# A nanobody against the strand and helix surface of a TIGR01244 protein

An aspartate sits on a β-strand of the target, a TIGR01244 family protein from Tardibacter chloracetimidivorans. Beside this charge lies a surface of mostly small, nonpolar side chains, bordered by a helix that ends in an acidic stretch.

Target sequence: MFKKLDEKTFVAGQIAPADLAEARTTGITLVINNRPDGEAPGQPGGSEIEAAARAAGMDYAAIPVSGGFSMEQVEAMRTALESADGPVLAFCRSGTRSTNLWSLARASMGDSPQSLSEKAAAQGYDLSPLMGALTQLSSKS

Starting nanobody: QVQLVESGGALVQPGGSLRLSCAASGFISRFPLMRWYRQAPGKEREWVAGMFANIPSPSYEDSVKGRFTISRDDARNTVYLQMNSLKPEDTAVYYCNVKNRGDYWGQGTQVTVSS

A model of the two together, with the target as the first chain:
Amino acid sequence: MFKKLDEKTFVAGQIAPADLAEARTTGITLVINNRPDGEAPGQPGGSEIEAAARAAGMDYAAIPVSGGFSMEQVEAMRTALESADGPVLAFCRSGTRSTNLWSLARASMGDSPQSLSEKAAAQGYDLSPLMGALTQLSSKS
Amino acid sequence: QVQLVESGGALVQPGGSLRLSCAASGFISRFPLMRWYRQAPGKEREWVAGMFANIPSPSYEDSVKGRFTISRDDARNTVYLQMNSLKPEDTAVYYCNVKNRGDYWGQGTQVTVSS
């Protein structure tokens, strides 16, 4: 269910409040919601997920992504990743937006685009459309 | 290394307001995650509010939403908790916390809401 991108970061598609017990036992310390509220009928609200995460002893951040990515979102993701003292779980509808934003944030921290692409591909996520942006972010760090 | 010093706790009447401050020292100015906790006598420490440095939406425990506001002043290296419409249930020692690969805590400041 949770797909491990690196030692610190897991991604998933849409989670439910009940999944937060598993997240806690996996060692997750921070839940990052990359999905805007109201994208689909029956979608759990972000506030509902937050309440469950905090009840399980995890922190929570909402960094919603719709369409492209802004530098504000990349910096927010970097900040969230840097704040955590253990593994994080980021989710959206399918995990794709969360994986993409993770890769942009990691590149801004200096990770190589090739290494990021390999980690994402191992979990079924294709970063090839982002390689130009990843290269630029990685070179500026 | 972060050292945190809270101030601003006082005795106030119900309906009153206070602003708590948390001055940080001993490091470069950015805090990735800042939180306020409180602990009433005989109770466990509970989370009250939190904010990430670059995420515009602060978070609040349900019972304080609309009454409390967390904020930061990076130039002064300080975190604030503005507390309005105070209730006796808000009586507690309030702790500032910074999370950066571990937890850093201040000593706490006492807030007492009583007539």
């Amino acid at each position: 269910m949770f797909k491990k991108l690196d030692e610190k970061t897991f991604v998933a598609g849409q989670i439910a409040p009940a999944d937060l017990a598993e997240a806690r036992t996996t060692g997750i310390t921070l839940v990052i919601n990359n999905r805007p509220d109201g994208e689909a009928p029956g979608q759990p609200g972000g506030s509902e997920i937050e309440a469950a995460a905090r009840a399980a002893g995890m922190d929570y951040a909402a960094i919603p992504v719709s369409g492209g990515f802004s530098m504000e979102q990349v910096e927010a993701m970097r900040t969230a990743l840097e704040s955590a003292d253990g593994p994080v779980l980021a989710f959206c509808r399918s995990g794709t937006r969360s994986t993409n934003l993770w890769s942009l944030a990691r590149a801004s921290m200096g990770d190589s685009p090739q290494s990021l692409s390999e980690k994402a591909a191992a979990q079924g996520y294709d970063l090839s459309p982002l390689m130009g942006a990843l290269t630029q972010l990685s070179s500026k760090s | 290394q972060v050292q945190l010093v809270e101030s601003g706790g006082a005795l106030v009447q119900p309906g009153g307001s206070l602003r708590l401050s948390c001055a940080a020292s001993g490091f470069i100015s950015r805090f990735p995650l800042m939180r306020w906790y409180r602990q009433a006598p005989g109770k466990e420490r509970e989370w009250v509010a939190g904010m990430f440095a670059n995420i515009p939406s602060p978070s609040y425990e349900d019972s304080v939403k609309g009454r409390f506001t967390i904020s930061r002043d990076d130039a002064r290296n300080t975190v604030y908790l503005q507390m309005n419409s105070l209730k006796p249930e808000d009586t507690a020692v309030y702790y500032c916390n910074v999370k950066n690969r571990g937890d850093y805590w201040g000593q706490g400041t006492q807030v007492t809401v009583s007539s």

The structures and outcomes here are model predictions, so experiments might show something different. Residues are numbered sequentially along each chain, without an antibody numbering scheme.

That aspartate is target D59, which starts out in a salt bridge with binder R35. In the binder's CDR2 loop, F52 and I55 cover the nonpolar surface, while N54 and S59 hydrogen-bond to target T79 and E50. In CDR3, K99 pairs with target D85. Each variant is compared with the working design, the best one up to that point.

## CDR1 and CDR2 along the helix

The F31I variant, in CDR1, is predicted to be a stronger binder than the starting nanobody. Neither the aromatic ring nor the branched isoleucine keeps a lasting hold on the target, so the contacts do not explain the gain. F31I is carried forward.

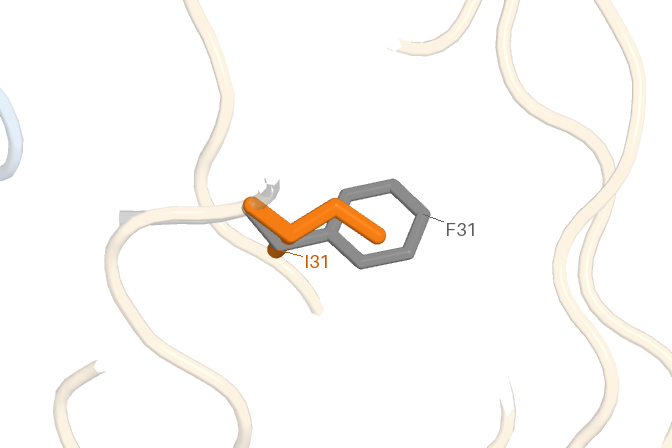
F31I, with the old side chain in gray and the new one in orange; target residues, blue in these close-ups, are too distant to appear here. The close-ups each come from a single predicted structure, whose polar contacts are dashed; a bond that most other predictions lack is treated as absent in the text.

My read on F52W, in CDR2, is a probable gain in predicted affinity. The phenylalanine rests against target A61, A80 and S83. Tryptophan keeps the alanines, trades S83 for L30 and hydrogen-bonds to the backbone of target Y60. Its larger ring plausibly covers more of the surface that the small alanines leave open. Binder R101 also gains hydrogen bonds to the backbone of target E82 and S83, though it nears the positive K8. The working design takes W52.

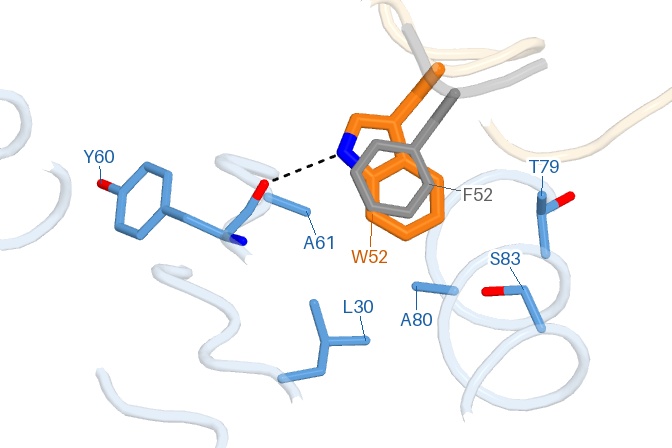
F52W among target L30, Y60, A61, T79, A80 and S83.

Carrying P32L in CDR1 and S57T in CDR2, the binder falls far short of the working design in modelled binding. Leucine extends the proline's contact with target S83 to T79 and E82, while position 57 stays off the target. Binder R30 pairs with target E82 but approaches the positive R78, and the hydrogen bonds from binder W52 to Y60 and from R101 to E82 disappear. Neither substitution can be blamed alone, and the pair is dropped.

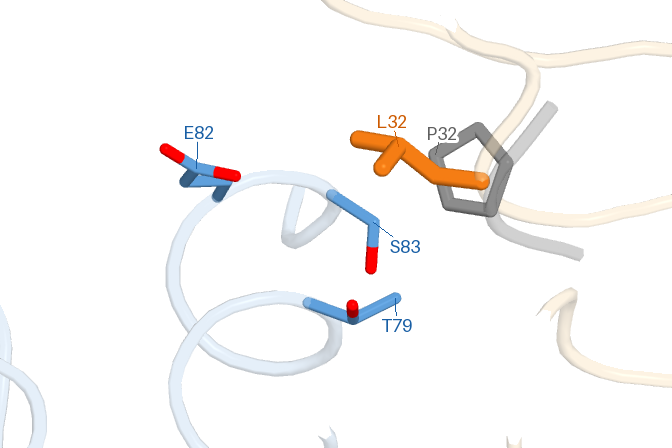
P32L beside target T79, E82 and S83.

## CDR3 and the acidic residues

I'd call P32L with the CDR3 substitutions R101G, G102R and D103S a large predicted win for binding. L32 again lies along target T79, E82 and S83. G101 makes backbone-to-backbone hydrogen bonds with target E82 and S83, without the positive charge that arginine brought near K8. S103 removes a negative charge beside target D85, and R102 has no stable partner.

Relief of charge repulsion and a better backbone fit are plausible reasons, though no substitution is isolated. Since P32L appears in both a losing and a winning combination, its own effect remains unknown. All four enter the working design.

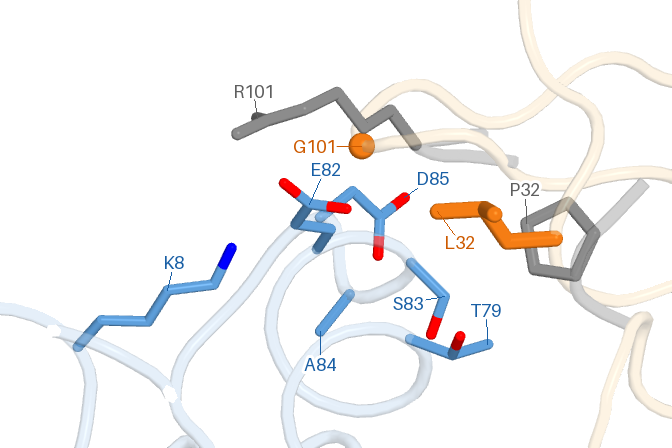
R101G and P32L with target K8, T79, E82, S83, A84 and D85.

Together, R35L and N100S are expected to leave the binder much less able to bind. Binder R35 lies against target D59 and forms a salt bridge with it, whereas N100 only grazes E82 and S83. The variant cannot be placed reliably on the target, so its contacts are unknown. Leucine cannot balance an aspartate's charge, which makes R35L the likelier cause, but this is an inference. Neither is kept.

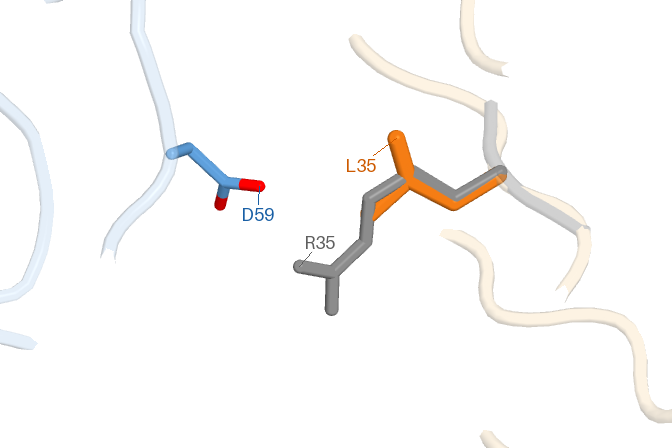
R35L near target D59, with the variant laid onto the earlier design's pose.

## The edges and center of the CDR2 contact

For I28T in CDR1 with P58K in CDR2, predicted affinity goes up. Neither position holds the target before or after, and the salt bridge from binder R30 to target E82 is lost. The contacts offer no explanation for the gain, although they suggest that this bridge is dispensable. Both substitutions join the working design.

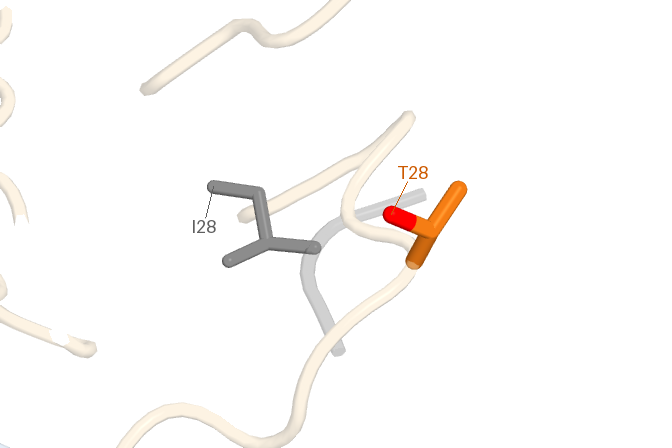
I28T, with the old binder laid onto the new pose and no target residue near enough to draw.

Built from the working design, the variant with N54K and I55T is predicted to be much the weaker binder. N54 sits against target T79 and hydrogen-bonds to it, while I55 fits against I63 and A76. No dependable pose emerges for the variant. A long, charged lysine may suit the first spot poorly, and a smaller, polar threonine the second. Both are discarded.

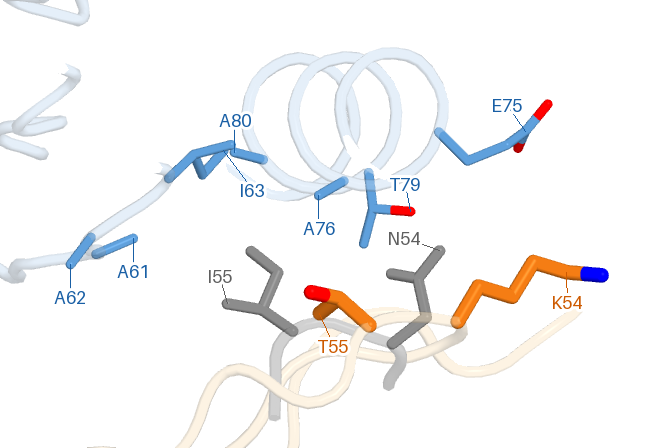
I55T and N54K with target A61, A62, I63, E75, A76, T79 and A80.

I read I55G as a probable loss in computed affinity. Glycine gives up the isoleucine's contact with target I63 and only brushes A76. Binder P56 settles against target A61, but N54 loosens against T79 and S59 loses its hydrogen bond to E50. This single substitution suggests that nonpolar bulk at position 55 both covers the target and steadies neighboring contacts. I55 stays.

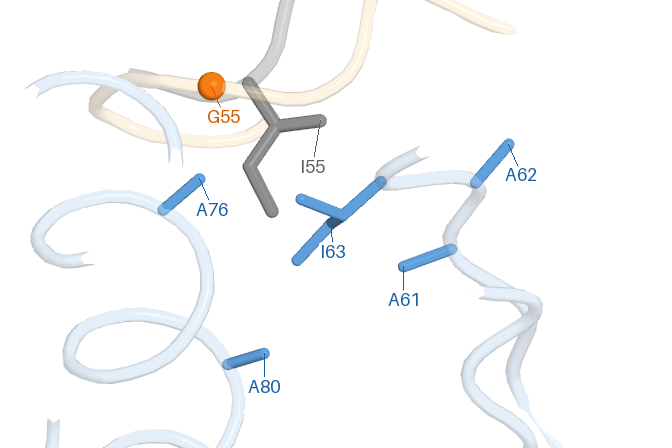
I55G beside target A61, A62, I63, A76 and A80.

## The aspartates and the neighboring nonpolar surface

With S103R, the binder greatly underperforms the working design in predicted binding. Serine only skims target D85, and arginine forms a salt bridge with it. However, binder L33 and R35 lose their close fit against target D59, as does N54 against T79. The long side chain may win its bridge by shifting the rest of the binder, so an attractive new contact has to be weighed against what moves elsewhere. S103 is retained.

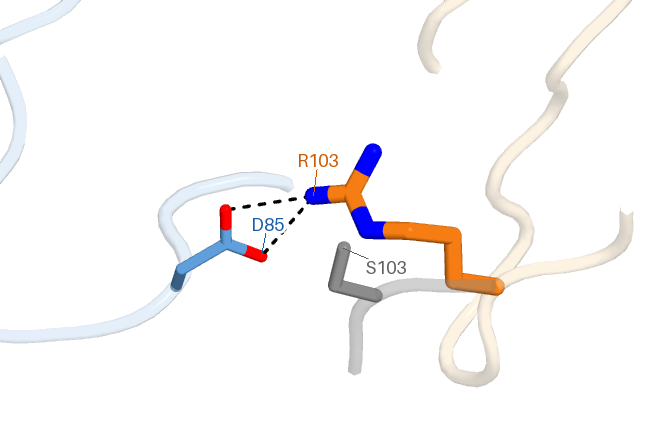
S103R next to target D85.

I'd call W52L with N100Y a heavy predicted loss for binding. W52 spans target L30, A61 and A80, while N100 sits at the fringe of E82 and S83. The model finds no convincing placement for the variant. Leucine may be too small to replace the indole ring, but the bulky tyrosine could also interfere. The working design is unchanged.

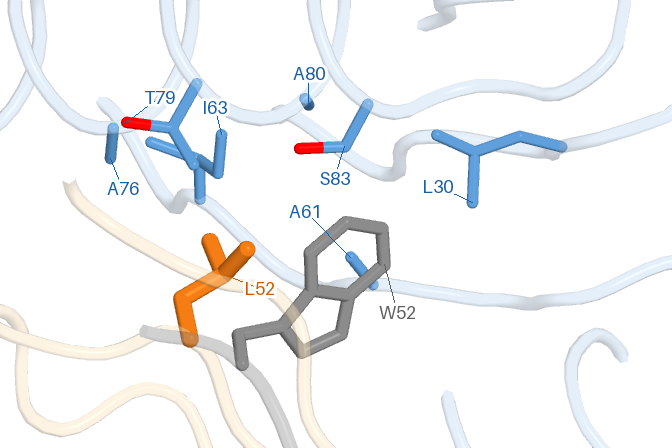
W52L with target L30, A61, I63, A76, T79, A80 and S83.

The combination of L33K, R35N, N54T and R102Y is expected to leave the binder less able to bind. The salt bridge to target D59 moves from binder position 35 to K33, which also comes near the positive target R54. N35 offers D59 a neutral hydrogen bond. T54 keeps the hydrogen bond to target T79 without the asparagine's snug fit, Y102 hardly engages the target, and binder I55 slips off I63.

Supplying a positive charge from a nearby position evidently does not guarantee an equivalent interface, though the loss cannot be assigned to one substitution. None is adopted.

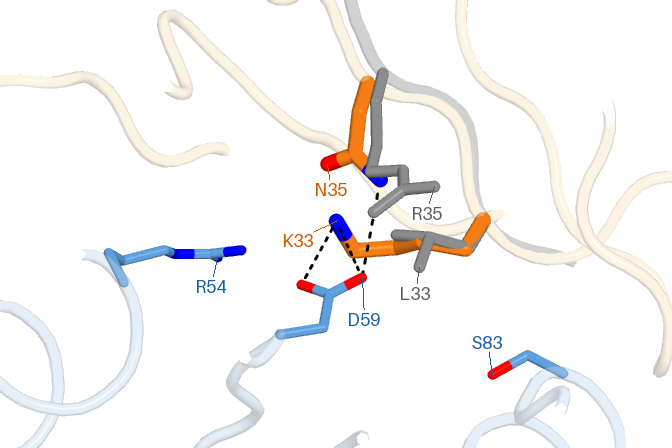
L33K and R35N with target R54, D59 and S83.

Predicted affinity drops sharply for L32Y, L33Y, I55T and K99R together. In the working design, L32 lies on the target helix, L33 meets D59, I55 covers I63 and A76, and K99 bridges D59 and D85. The variant has no trustworthy pose to compare. The tyrosines may crowd the interface, and threonine again reduces nonpolar bulk at position 55, but the causes cannot be separated. All are set aside.

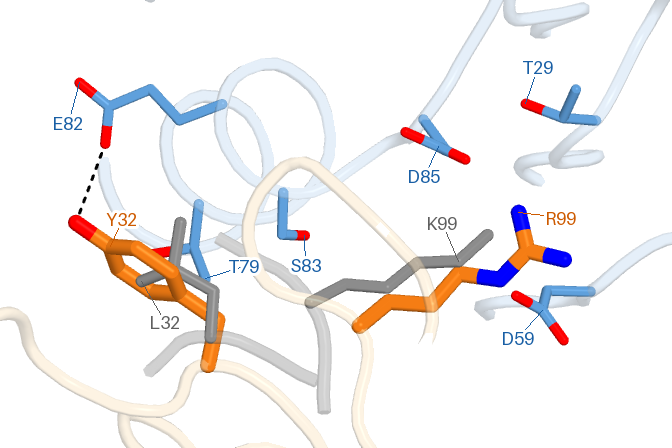
K99R and L32Y with target T29, D59, T79, E82, S83 and D85.

## CDR3 against the end of the helix

The G101S variant is modelled as by far the weaker binder. Glycine's backbone hydrogen bonds to target E82 and S83 give way to faint contact with E82 and D85, and binder L33 leaves D59. Glycine can adopt backbone angles that other residues find costly, which may be what lets this version of the loop lie so close to the helix end. G101 stays.

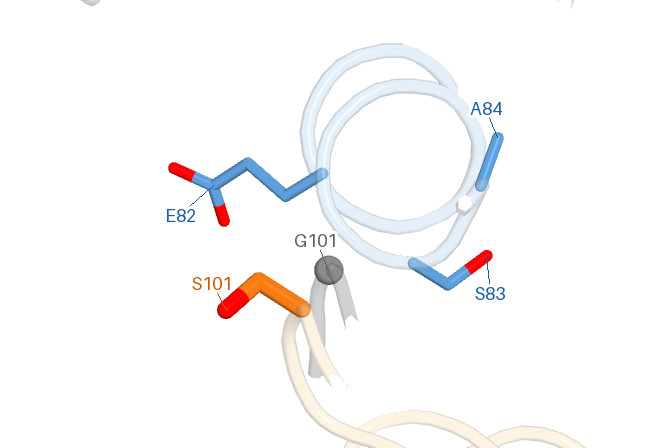
G101S beside target E82, S83 and A84.

My read on N100Y with S103G is a probable steep loss in predicted affinity. The light contacts of N100 with target E82 and S83, and of S103 with D85, vanish, and binder L33 again leaves D59. Such marginal contacts hardly explain so large a loss, so a change in loop shape is a possible cause. The pair is not kept.

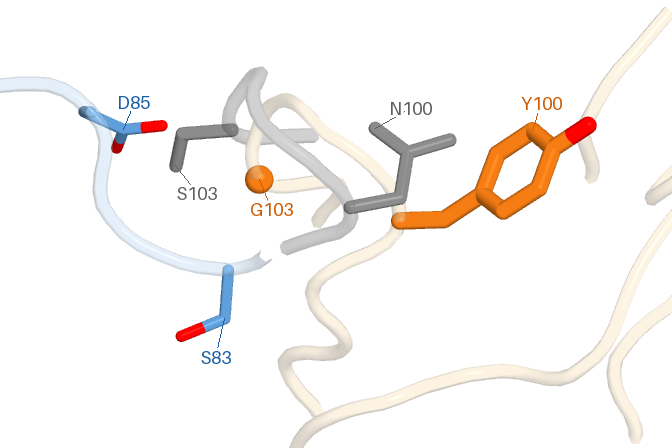
N100Y and S103G near target S83 and D85.

Carrying R102K, the binder roughly matches the working design in computed binding. Both side chains are long and positive, and both only graze target D85, consistent with a position that tolerates a conservative swap. The working design keeps R102.

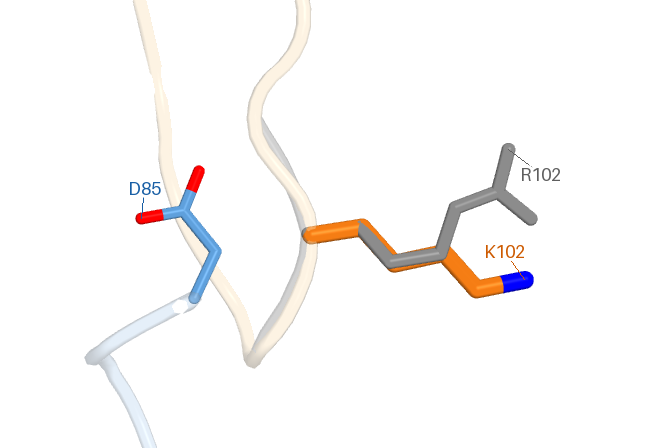
R102K near target D85.

I'd call G101A a predicted loss for binding, though a milder one than G101S. Alanine also forfeits the backbone hydrogen bonds to target E82 and S83, and binder R35 fits less closely against D59. Even a methyl group seems to disturb this loop. The original R101 did bond to the target backbone, but with different neighbors, so the preference for glycine may depend on context. G101 is retained.

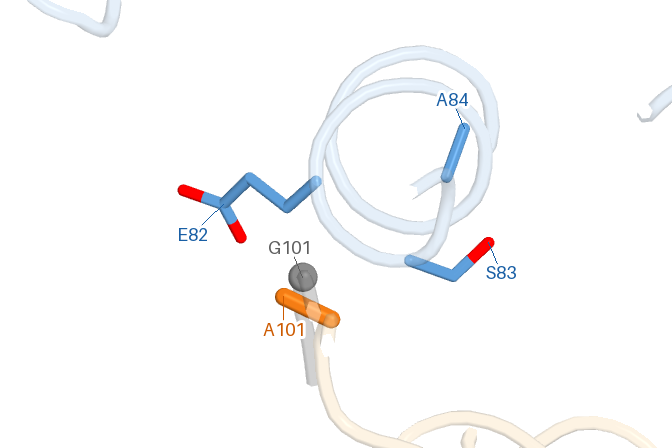
G101A beside target E82, S83 and A84.

## What this target wants from a binder

The best design carries I28T, F31I, P32L, F52W, P58K, R101G, G102R and D103S. It is predicted to bind far better than the starting nanobody, and its interface is modelled with confidence.

Final sequence: QVQLVESGGALVQPGGSLRLSCAASGFTSRILLMRWYRQAPGKEREWVAGMWANIPSKSYEDSVKGRFTISRDDARNTVYLQMNSLKPEDTAVYYCNVKNGRSYWGQGTQVTVSS

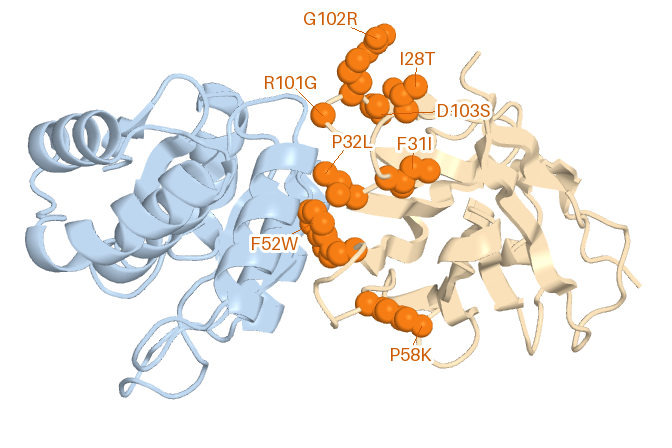
The final complex, with the target in pale blue, the binder in pale orange and side chains that differ from the start as orange spheres.

The predictions favor a large aromatic at binder position 52 over target L30, A61 and A80, and nonpolar bulk at 55 against I63 and A76. They favor glycine at 101, where the binder's backbone meets that of target E82 and S83. Each of these preferences is supported by a single substitution.

Less directly, they favor positive side chains at binder positions 35 and 99 for target D59 and D85, leucines at 32 and 33, and N54 against target T79. Binder W47 against target R54 and S59 bonded to E50 complete the interface, though neither is varied.

The predictions argue against shrinking position 55, adding a side chain at 101 in this loop, or placing arginine at 103, where serine fares better. Tyrosine at 100 appears only in losing combinations. Overall, they favor preserving the fit across strand and helix over adding a salt bridge that disturbs it.